Designing an antibody against a Williamsia DUF3263 protein

A tryptophan sits on a helix at the heart of this site, with a tyrosine and a phenylalanine in the next loop and several glutamates nearby. The target is a DUF3263 domain-containing protein from Williamsia, possibly just one domain of it, and the binder is an antibody Fv.

Target sequence: MYASTRIQQHIARWTPDRYDTAMIEFALQWQYFGGGDAAEIFETFGLPERHYFQRLLGWMSADGVPGVDDDARCRITEVCHRRLAA

Starting binder: VH: EVQLVESGGGVVQPGGSLRLSCAASGFTVSDNDMHWVRQAPGKGLEWVSVIYRLSNRAYYADSVKGRFSISRDDSKNSLYLQMNSLRTEDTALYYCAKGLTYRIGGITIIYHGMDVWGQGTTVTVSS VL: QSVLTQPPSASGTPGQRVTISCSGSSSNIAIPMVNWYQQLPGTAPKLLIYSAKNRPSGVPDRFSGSKSGTSASLAISGLQSEDEADYYCAAPASPKTFVFGGGTKLTVL

Modelled complex:
């Protein structure tokens, strides 16, 4: 059983605020469409798109983010890099 | 029990207007993506409109853009479709539908599938 | 222009496996997010498959979905007379709209 091992708890933990939760939900929903346009992101979250994708990228390196399996993590990370390079 | 009940259909002349309503029970409309889908007599399903939960943005099929407006009223837990400049090709059974969601660890996973549908309300546009 | 193409009809006998295809016109349709709906005569559509392969609770496992490239498929194994219905694929399309396929009338012989 994983919980009974000493392999624990030094992994970065999912500890979101309410904006982080909504940003993850939005990213998961739109992962196949490039993540959403800048105006929509600003209207939804009150963030410039660069700030949004920087925070989202930070969460893609965290462990234990609900709903983000390996495929979603890779896809969302690629979206973040593409949007931040623009 | 999760239910959607459409109303407001009727017979109207071309160029007229009509407002459809969709009352939801068992869930909160503002917590979900909500859709309108229509089906002309003897024809297939045609997607009409969506209003997205997170962005609160509305999108429309090209066939109705500029003429139809989707909205919701949280106090009445209801979805609406305002239909203006109606044409005979708008004659159809109009369904409202709810997008599928699951909660996992405080995250609401929002899918594009429409998991709950009403029974529809009939709109007839004829001279 | 976003189009999902389905065969207009399909048929099988009880116990057979039948497949229904759904082909997208381009990359502007999100095939990985394709949904399948069953519409029995005189009723509202029912969601059978979401995100190409997943069944919502209450849908029998004889209904299955798959995807490849710009195409998706619905398979119905162990065909039953109750499966006689219209079947629609649907998917989100750019920019954040939806498209339904033309529908497939399944006849159980």
């Amino acid at each position: 059983m994983y919980a009974s091992t000493r392999i624990q708890q030094h992994i970065a933990r999912w500890t979101p605020d309410r904006y982080d939760t909504a940003m993850i939900e939005f990213a998961l929903q739109w992962q196949y469409f490039g993540g959403g346009d800048a105006a929509e992101i600003f209207e939804t979250f009150g963030l410039p798109e660069r700030h949004y994708f920087q925070r989202l990228l930070g969460w893609m390196s965290a462990d234990g983010v609900p709903g983000v399996d390996d495929d979603a993590r890779c896809r969302i990370t690629e979206v973040c890099h593409r949007r931040l390079a623009a | 029990e999760v239910q959607l009940v459409e109303s407001g259909g009727g017979v109207v002349q071309p160029g007229g207007s009509l407002r459809l309503s969709c009352a939801a029970s068992g869930f909160t409309v503002s917590d979900n993506d909500m859709h309108w889908v229509r089906q002309a007599p003897g024809k297939g399903l045609e997607w009409v409109s969506v209003i997205y939960r997170l962005s609160n943005r509305a999108y429309y099929a090209d066939s109705v853009k500029g003429r139809f407006s989707i909205s919701r009223d949280d106090s009445k837990n209801s979805l609406y479709l305002q239909m203006n400049s109606l044409r005979t090709e708008d004659t159809a059974l109009y369904y409202c539908a709810k997008g599928l969601t699951y909660r996992i660890g405080g995250i609401t996973i929002i899918y594009h599938g429409m998991d709950v549908w009403g029974q529809g309300t009939t709109v007839t546009v004829s001279s | 222009q976003s189009v999902l193409t389905q065969p207009p009809s399909a048929s099988g006998t009880p116990g057979q496996r039948v497949t229904i295809s759904c082909s997208g016109s381009s990359s502007n349709i999100a095939i990985p997010m394709v949904n399948w709906y069953q519409q029995l005569p005189g009723t509202a559509p029912k969601l059978l498959i979401y995100s190409a392969k997943n069944r919502p609770s209450g849908v029998p496992d004889r209904f299955s979905g798959s995807k490849s490239g710009t195409s998706a498929s619905l398979a119905i194994s162990g065909l039953q007379s109750e499966d006689e219905a219209d079947y629609y694929c649907a998917a989100p399309a750019s920019p954040k709209t939806f498209v339904f396929g033309g529908g497939t009338k399944l006849t159980v012989l």

Every structure here is computed, and every binding change is a model's assessment of the interface, not a measurement.

H: and L: mark the antibody's heavy and light chains, each numbered sequentially, while unprefixed residues belong to the target. Each trial mutates the parent, meaning the best design so far.

Problem: Trial 1 is H:Y52L + H:G105D. H:Tyr52 in CDR-H2 rests on Trp30, and H:Gly105 in CDR-H3 grazes Trp14 and Pro66. Does predicted binding go down?

Solution: Yes, it drops sharply. The model finds no convincing way to dock the variant. Losing an aromatic ring or putting a charge near nonpolar residues could each be responsible.

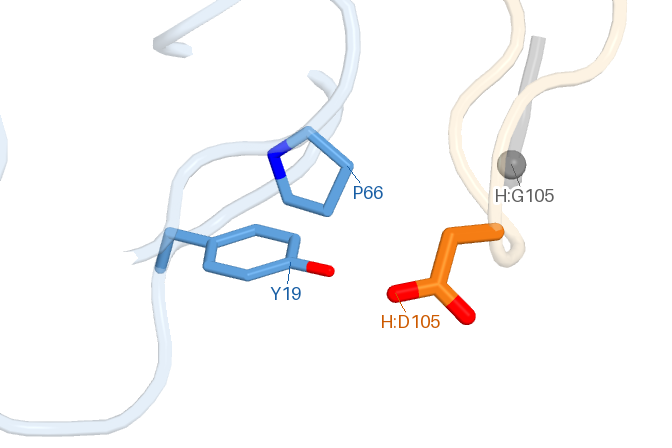
H:G105D with Tyr19 and Pro66, showing the old side chain in gray, the new in orange and target residues in blue. These views use one predicted model apiece and draw its polar contacts as dashes; a bond that most other predictions lack is treated as absent in the text.

Problem: Trial 2 is L:A93L, at a CDR-L3 alanine that only brushes Phe33. Would swapping the parent for this variant improve predicted binding?

Solution: Yes, and it becomes the parent. The leucine still only brushes Phe33, but the pose shifts. H:Tyr59 now hydrogen-bonds to Glu40, L:Met33 reaches Phe33 and L:Pro95 meets Trp30, while L:Lys96 loses its Trp30 contact and Glu40 salt bridge. The benefit seems to come indirectly, from reseating the antibody.

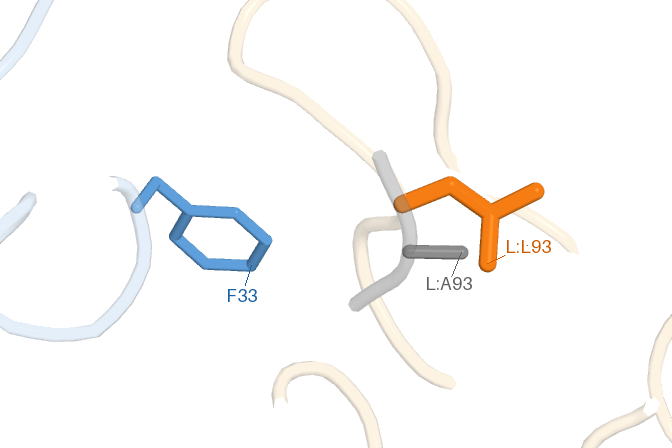
L:A93L beside Phe33.

Problem: Trial 3, H:R53G, removes a CDR-H2 arginine that forms a salt bridge with Glu25 but lies near the like-charged Arg18. True or false: variant and parent are predicted to bind about equally?

Solution: False; the variant is far worse. Glycine makes no lasting contact, and H:Ile107 leaves Pro66. The salt bridge probably outweighs any repulsion, though glycine may also loosen the loop.

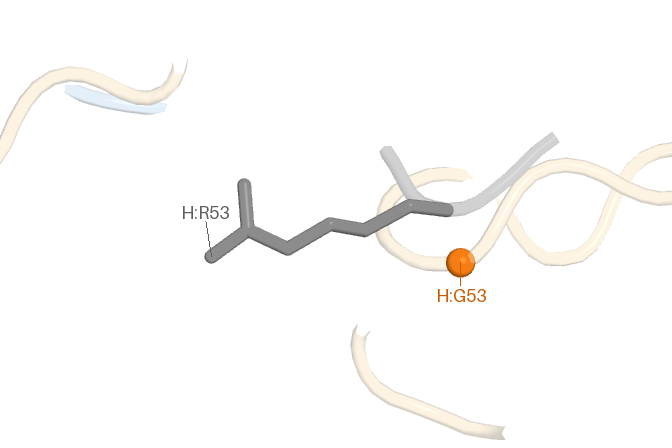
H:R53G, with the old binder laid onto the new pose and no target residue near enough to draw.

Problem: Trial 4 is H:Y59S + L:S94R. H:Tyr59 hydrogen-bonds to Glu40, and L:Ser94 in CDR-L3 skims Trp30 and Phe33. How would you characterise the predicted outcome?

Solution: Greatly impaired binding. The short serine loses Glu40, and the arginine only skims Trp30, Phe33, Asp37 and Glu40. The pose shifts, parting H:Asp33 from Gln29, H:Tyr52 from Trp30 and H:Leu54 from Glu25. Placing a positive charge near acids evidently does not guarantee a salt bridge.

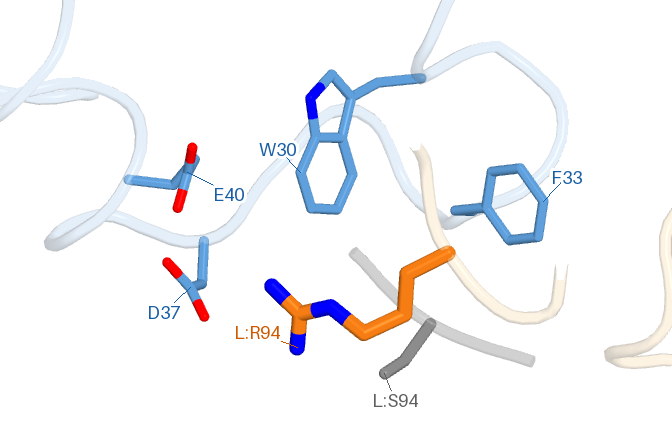
L:S94R with Trp30, Phe33, Asp37 and Glu40.

Problem: Trial 5 is H:L54F + H:R57K, both in CDR-H2. H:Leu54 lies against Glu25 and Phe26, and H:Arg57 forms salt bridges with Glu40 and Glu43. Does modelled binding fall?

Solution: Yes, it falls. Phenylalanine adds contacts with Ala22 and Thr44, but lysine bridges only to Glu43. H:Tyr59 also loses Glu40, and H:Ile107 loses Ile24. The extra bulk may disturb neighbours, although either mutation could be at fault.

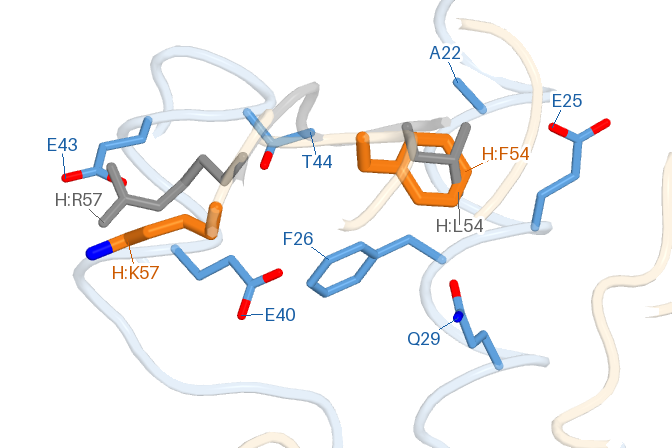
H:L54F + H:R57K among Ala22, Glu25, Phe26, Glu40, Glu43 and Thr44.

Problem: Trial 6 is H:G105Y + L:M33L. H:Gly105 just grazes Pro66, and L:Met33 in CDR-L1 sits against Tyr32 and Phe33. Would this variant be a predicted upgrade?

Solution: Yes, and both mutations enter the new parent. The tyrosine lies against Ile11, Pro66 and Gly67, with a backbone hydrogen bond to Trp14, while the leucine keeps methionine's partners. H:Ile104 gains Gly67 and H:Ser55 settles against Glu40, though H:Arg57 loses its Glu40 salt bridge and H:Ile107 leaves Ile24 and Pro66. Covering a largely nonpolar patch plausibly helps, but neither mutation is tested alone.

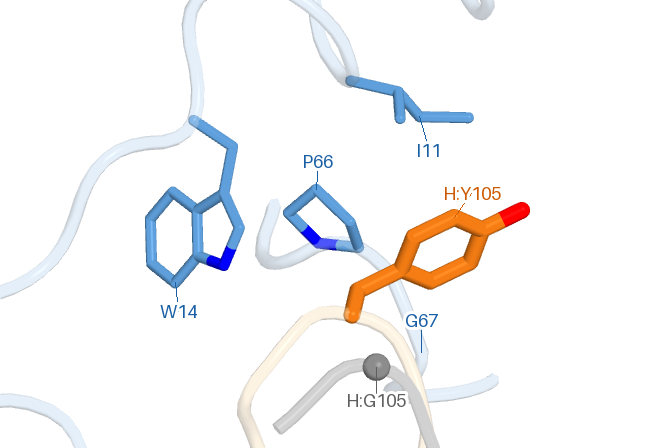
H:G105Y with Ile11, Trp14, Pro66 and Gly67.

Problem: Trial 7, H:Y52F + H:Y105F, removes hydroxyls from the ring on Trp30 and the ring on Ile11, Pro66 and Gly67. True or false: predicted binding stays about equal?

Solution: False; it is much worse. H:Phe52 keeps Trp30, and H:Phe105 keeps Trp14 and Pro66 but loses Ile11 and Gly67. H:His112 leaves Trp30 and H:Leu54 leaves Ala22, while H:Arg57 regains its Glu40 salt bridge. The hydroxyls may help position the rings, but the contacts do not fully explain so large a drop.

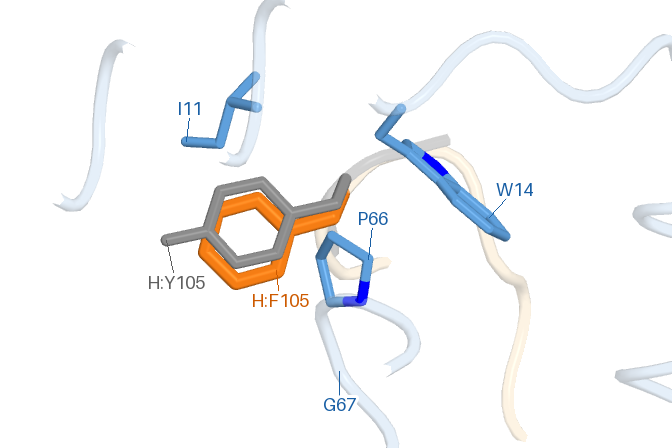
H:Y105F with Ile11, Trp14, Pro66 and Gly67.

Problem: Trial 8 is H:I110N, at a CDR-H3 isoleucine resting on Gln29. What is the predicted effect?

Solution: Essentially unchanged binding, so the parent stays. Asparagine hardly reaches Gln29, suggesting that the isoleucine's contact contributes little.

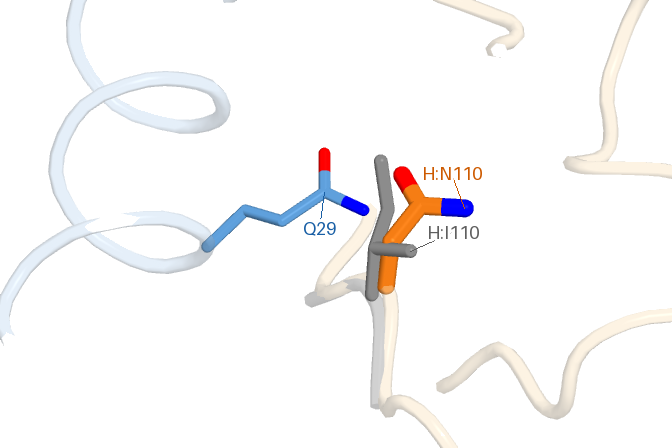
H:I110N beside Gln29.

Problem: Trial 9 is H:H112F + L:P32G. H:His112 in CDR-H3 hydrogen-bonds to the Gln29 backbone and touches Trp30, while L:Pro32 in CDR-L1 leans on Tyr32. Does predicted binding go down?

Solution: No, it holds steady, and the parent stays. Phenylalanine gives up the hydrogen bond but nestles against Gln29, Trp30 and Phe33, while glycine lets go of Tyr32. Added aromatic contact may offset the losses, or both mutations may simply be tolerated.

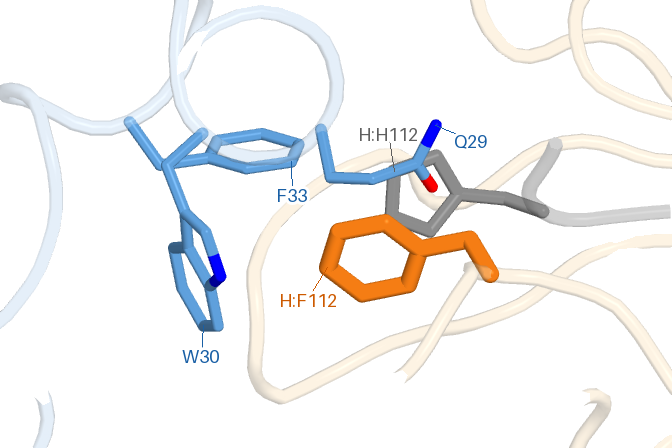
H:H112F with Gln29, Trp30 and Phe33.

Problem: Trial 10 is H:Y52M + H:L54I. H:Tyr52 touches Trp30, and H:Leu54 touches Ala22, Glu25 and Phe26. Would the swap improve predicted binding?

Solution: No, it is a setback. Methionine finds no stable partner, and isoleucine ends up against Glu40 and Glu43. H:Ser55 and H:Arg57 both lose Glu40. CDR-H2 seems to sit differently, perhaps from the missing ring or isoleucine's branching near the backbone.

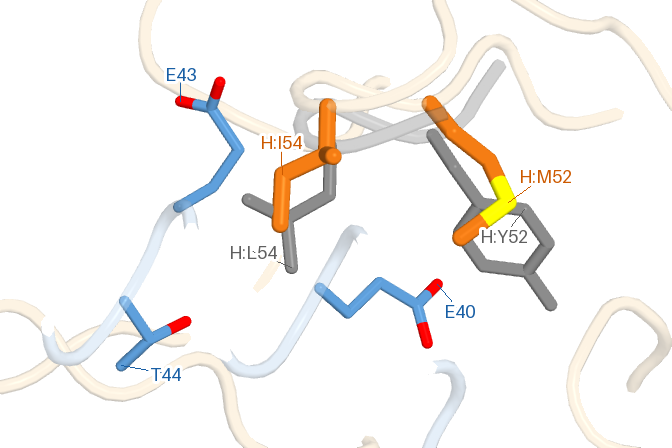
H:Y52M + H:L54I with Glu40, Glu43 and Thr44, the old binder laid onto the new pose.

Problem: Trial 11 is H:T108R + L:S94T. H:Thr108 in CDR-H3 makes a backbone hydrogen bond to Glu25, and L:Ser94 skims Trp30 and Phe33. True or false: the model expects about equal binding?

Solution: False; it expects far weaker binding, in a different pose. The arginine only grazes Thr44, and the new threonine only grazes Phe33. One of the larger side chains may not fit the original arrangement.

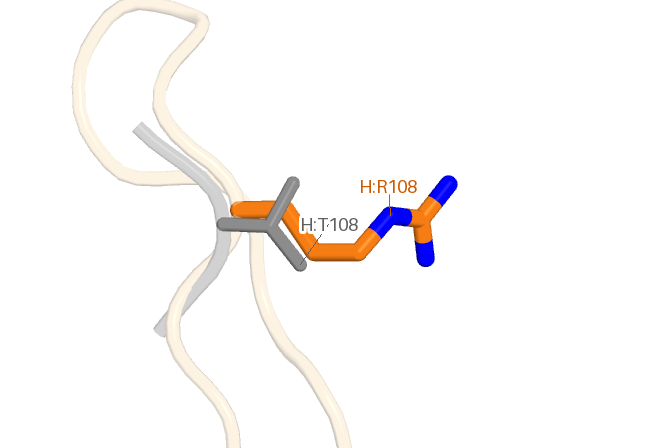
H:T108R, with the old binder laid onto the new pose and no target residue near enough to draw.

Problem: Trial 12 is L:P56L, at a CDR-L2 proline with no persistent target contact. How would you describe the predicted outcome?

Solution: Binding is about the same, and the parent stays. Leucine makes no lasting contact either, as expected for a position outside the interface.

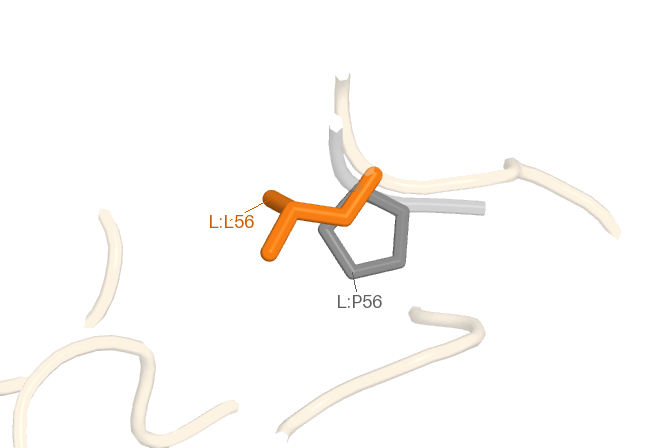
L:P56L, with no target residue near enough to draw.

Problem: Trial 13 is H:Y105L + L:L33F. H:Tyr105 engages Ile11, Trp14, Pro66 and Gly67, and L:Leu33 touches Tyr32 and Phe33. Does computed binding drop?

Solution: Yes, steeply. L:Phe33 keeps the same partners, but H:Leu105 holds only Pro66. H:Ile104 loses Gly67 and H:Ser55 its Glu40 hydrogen bond, although H:Ile107 gains Thr21 and Pro66. Leucine is probably too short to span the patch, though crowding by L:Phe33 could contribute.

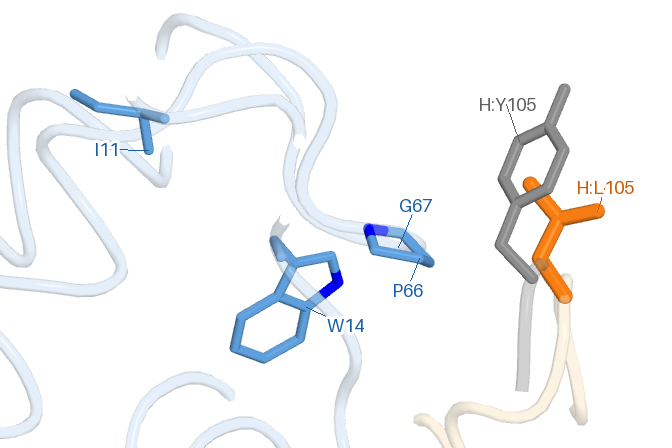
H:Y105L with Ile11, Trp14, Pro66 and Gly67.

Problem: Trial 14 is H:R57L, replacing an arginine that lies against Glu40 and forms a salt bridge with Glu43. Would the variant improve predicted binding?

Solution: No, it is a lateral change, so the parent stays. Leucine lies against both glutamates, and H:Ser55 loses Glu40. This salt bridge appears dispensable, perhaps because exposed charges are already well satisfied by water.

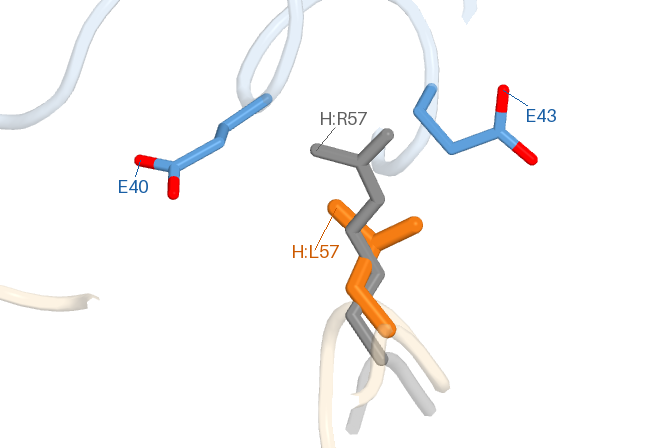
H:R57L with Glu40 and Glu43.

Problem: Trial 15 is H:Y52F + L:I29R. H:Tyr52 rests on Trp30, and L:Ile29 in CDR-L1 rests on Phe33. True or false: predicted binding is about equal?

Solution: False; the variant is worse. Both new residues keep those partners, while H:Arg57 slips off Glu40. The contacts explain little, and either the missing hydroxyl or the added charge could matter.

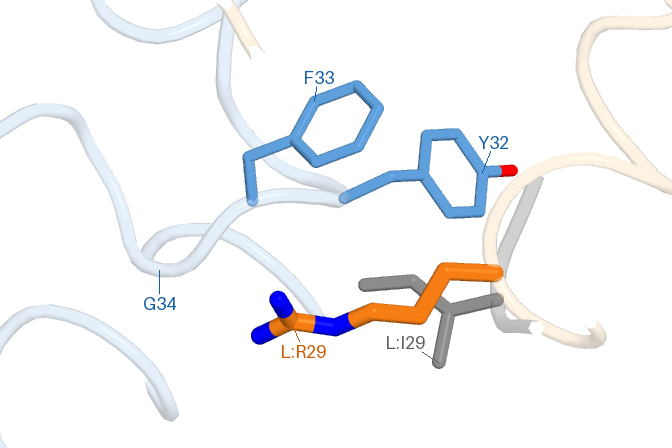
L:I29R with Tyr32, Phe33 and Gly34.

The best design overall comes from trial 6 and carries L:A93L + H:G105Y + L:M33L. Its modelled interface is confident, and its predicted binding is far better than the starting antibody's.

Final binder: VH: EVQLVESGGGVVQPGGSLRLSCAASGFTVSDNDMHWVRQAPGKGLEWVSVIYRLSNRAYYADSVKGRFSISRDDSKNSLYLQMNSLRTEDTALYYCAKGLTYRIYGITIIYHGMDVWGQGTTVTVSS VL: QSVLTQPPSASGTPGQRVTISCSGSSSNIAIPLVNWYQQLPGTAPKLLIYSAKNRPSGVPDRFSGSKSGTSASLAISGLQSEDEADYYCAAPLSPKTFVFGGGTKLTVL

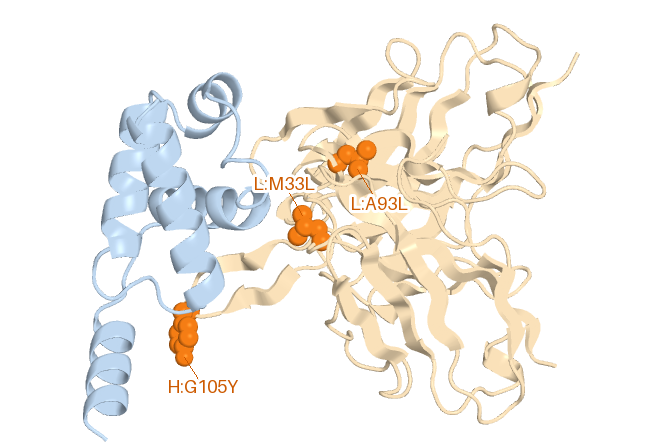
The final complex, with the target pale blue, the binder pale orange and side chains that differ from the start as orange spheres.

So what does this target want? The predictions favor arginine at H:53 for Glu25, tyrosine at H:52 against Trp30, and tyrosine at H:105 across Ile11, Pro66 and Gly67. Every replacement of those tyrosines fares worse, though always alongside another mutation. Around Tyr32 and Phe33, the model favors nonpolar light-chain residues, including leucine at L:33 and, indirectly, at L:93.

The preferred pose also keeps H:Leu54 on Phe26, and hydrogen bonds from H:Asp33 to Gln29 and from H:Thr108 to Glu25. H:57 tolerates leucine and H:110 asparagine, and H:112 may accept phenylalanine.

The predictions argue against stripping the side chain from H:53. More tentatively, since the evidence comes from paired mutations, they discourage shortening H:Tyr59, replacing H:Leu54, enlarging L:Ser94, and adding charge at H:105, H:108 or L:29.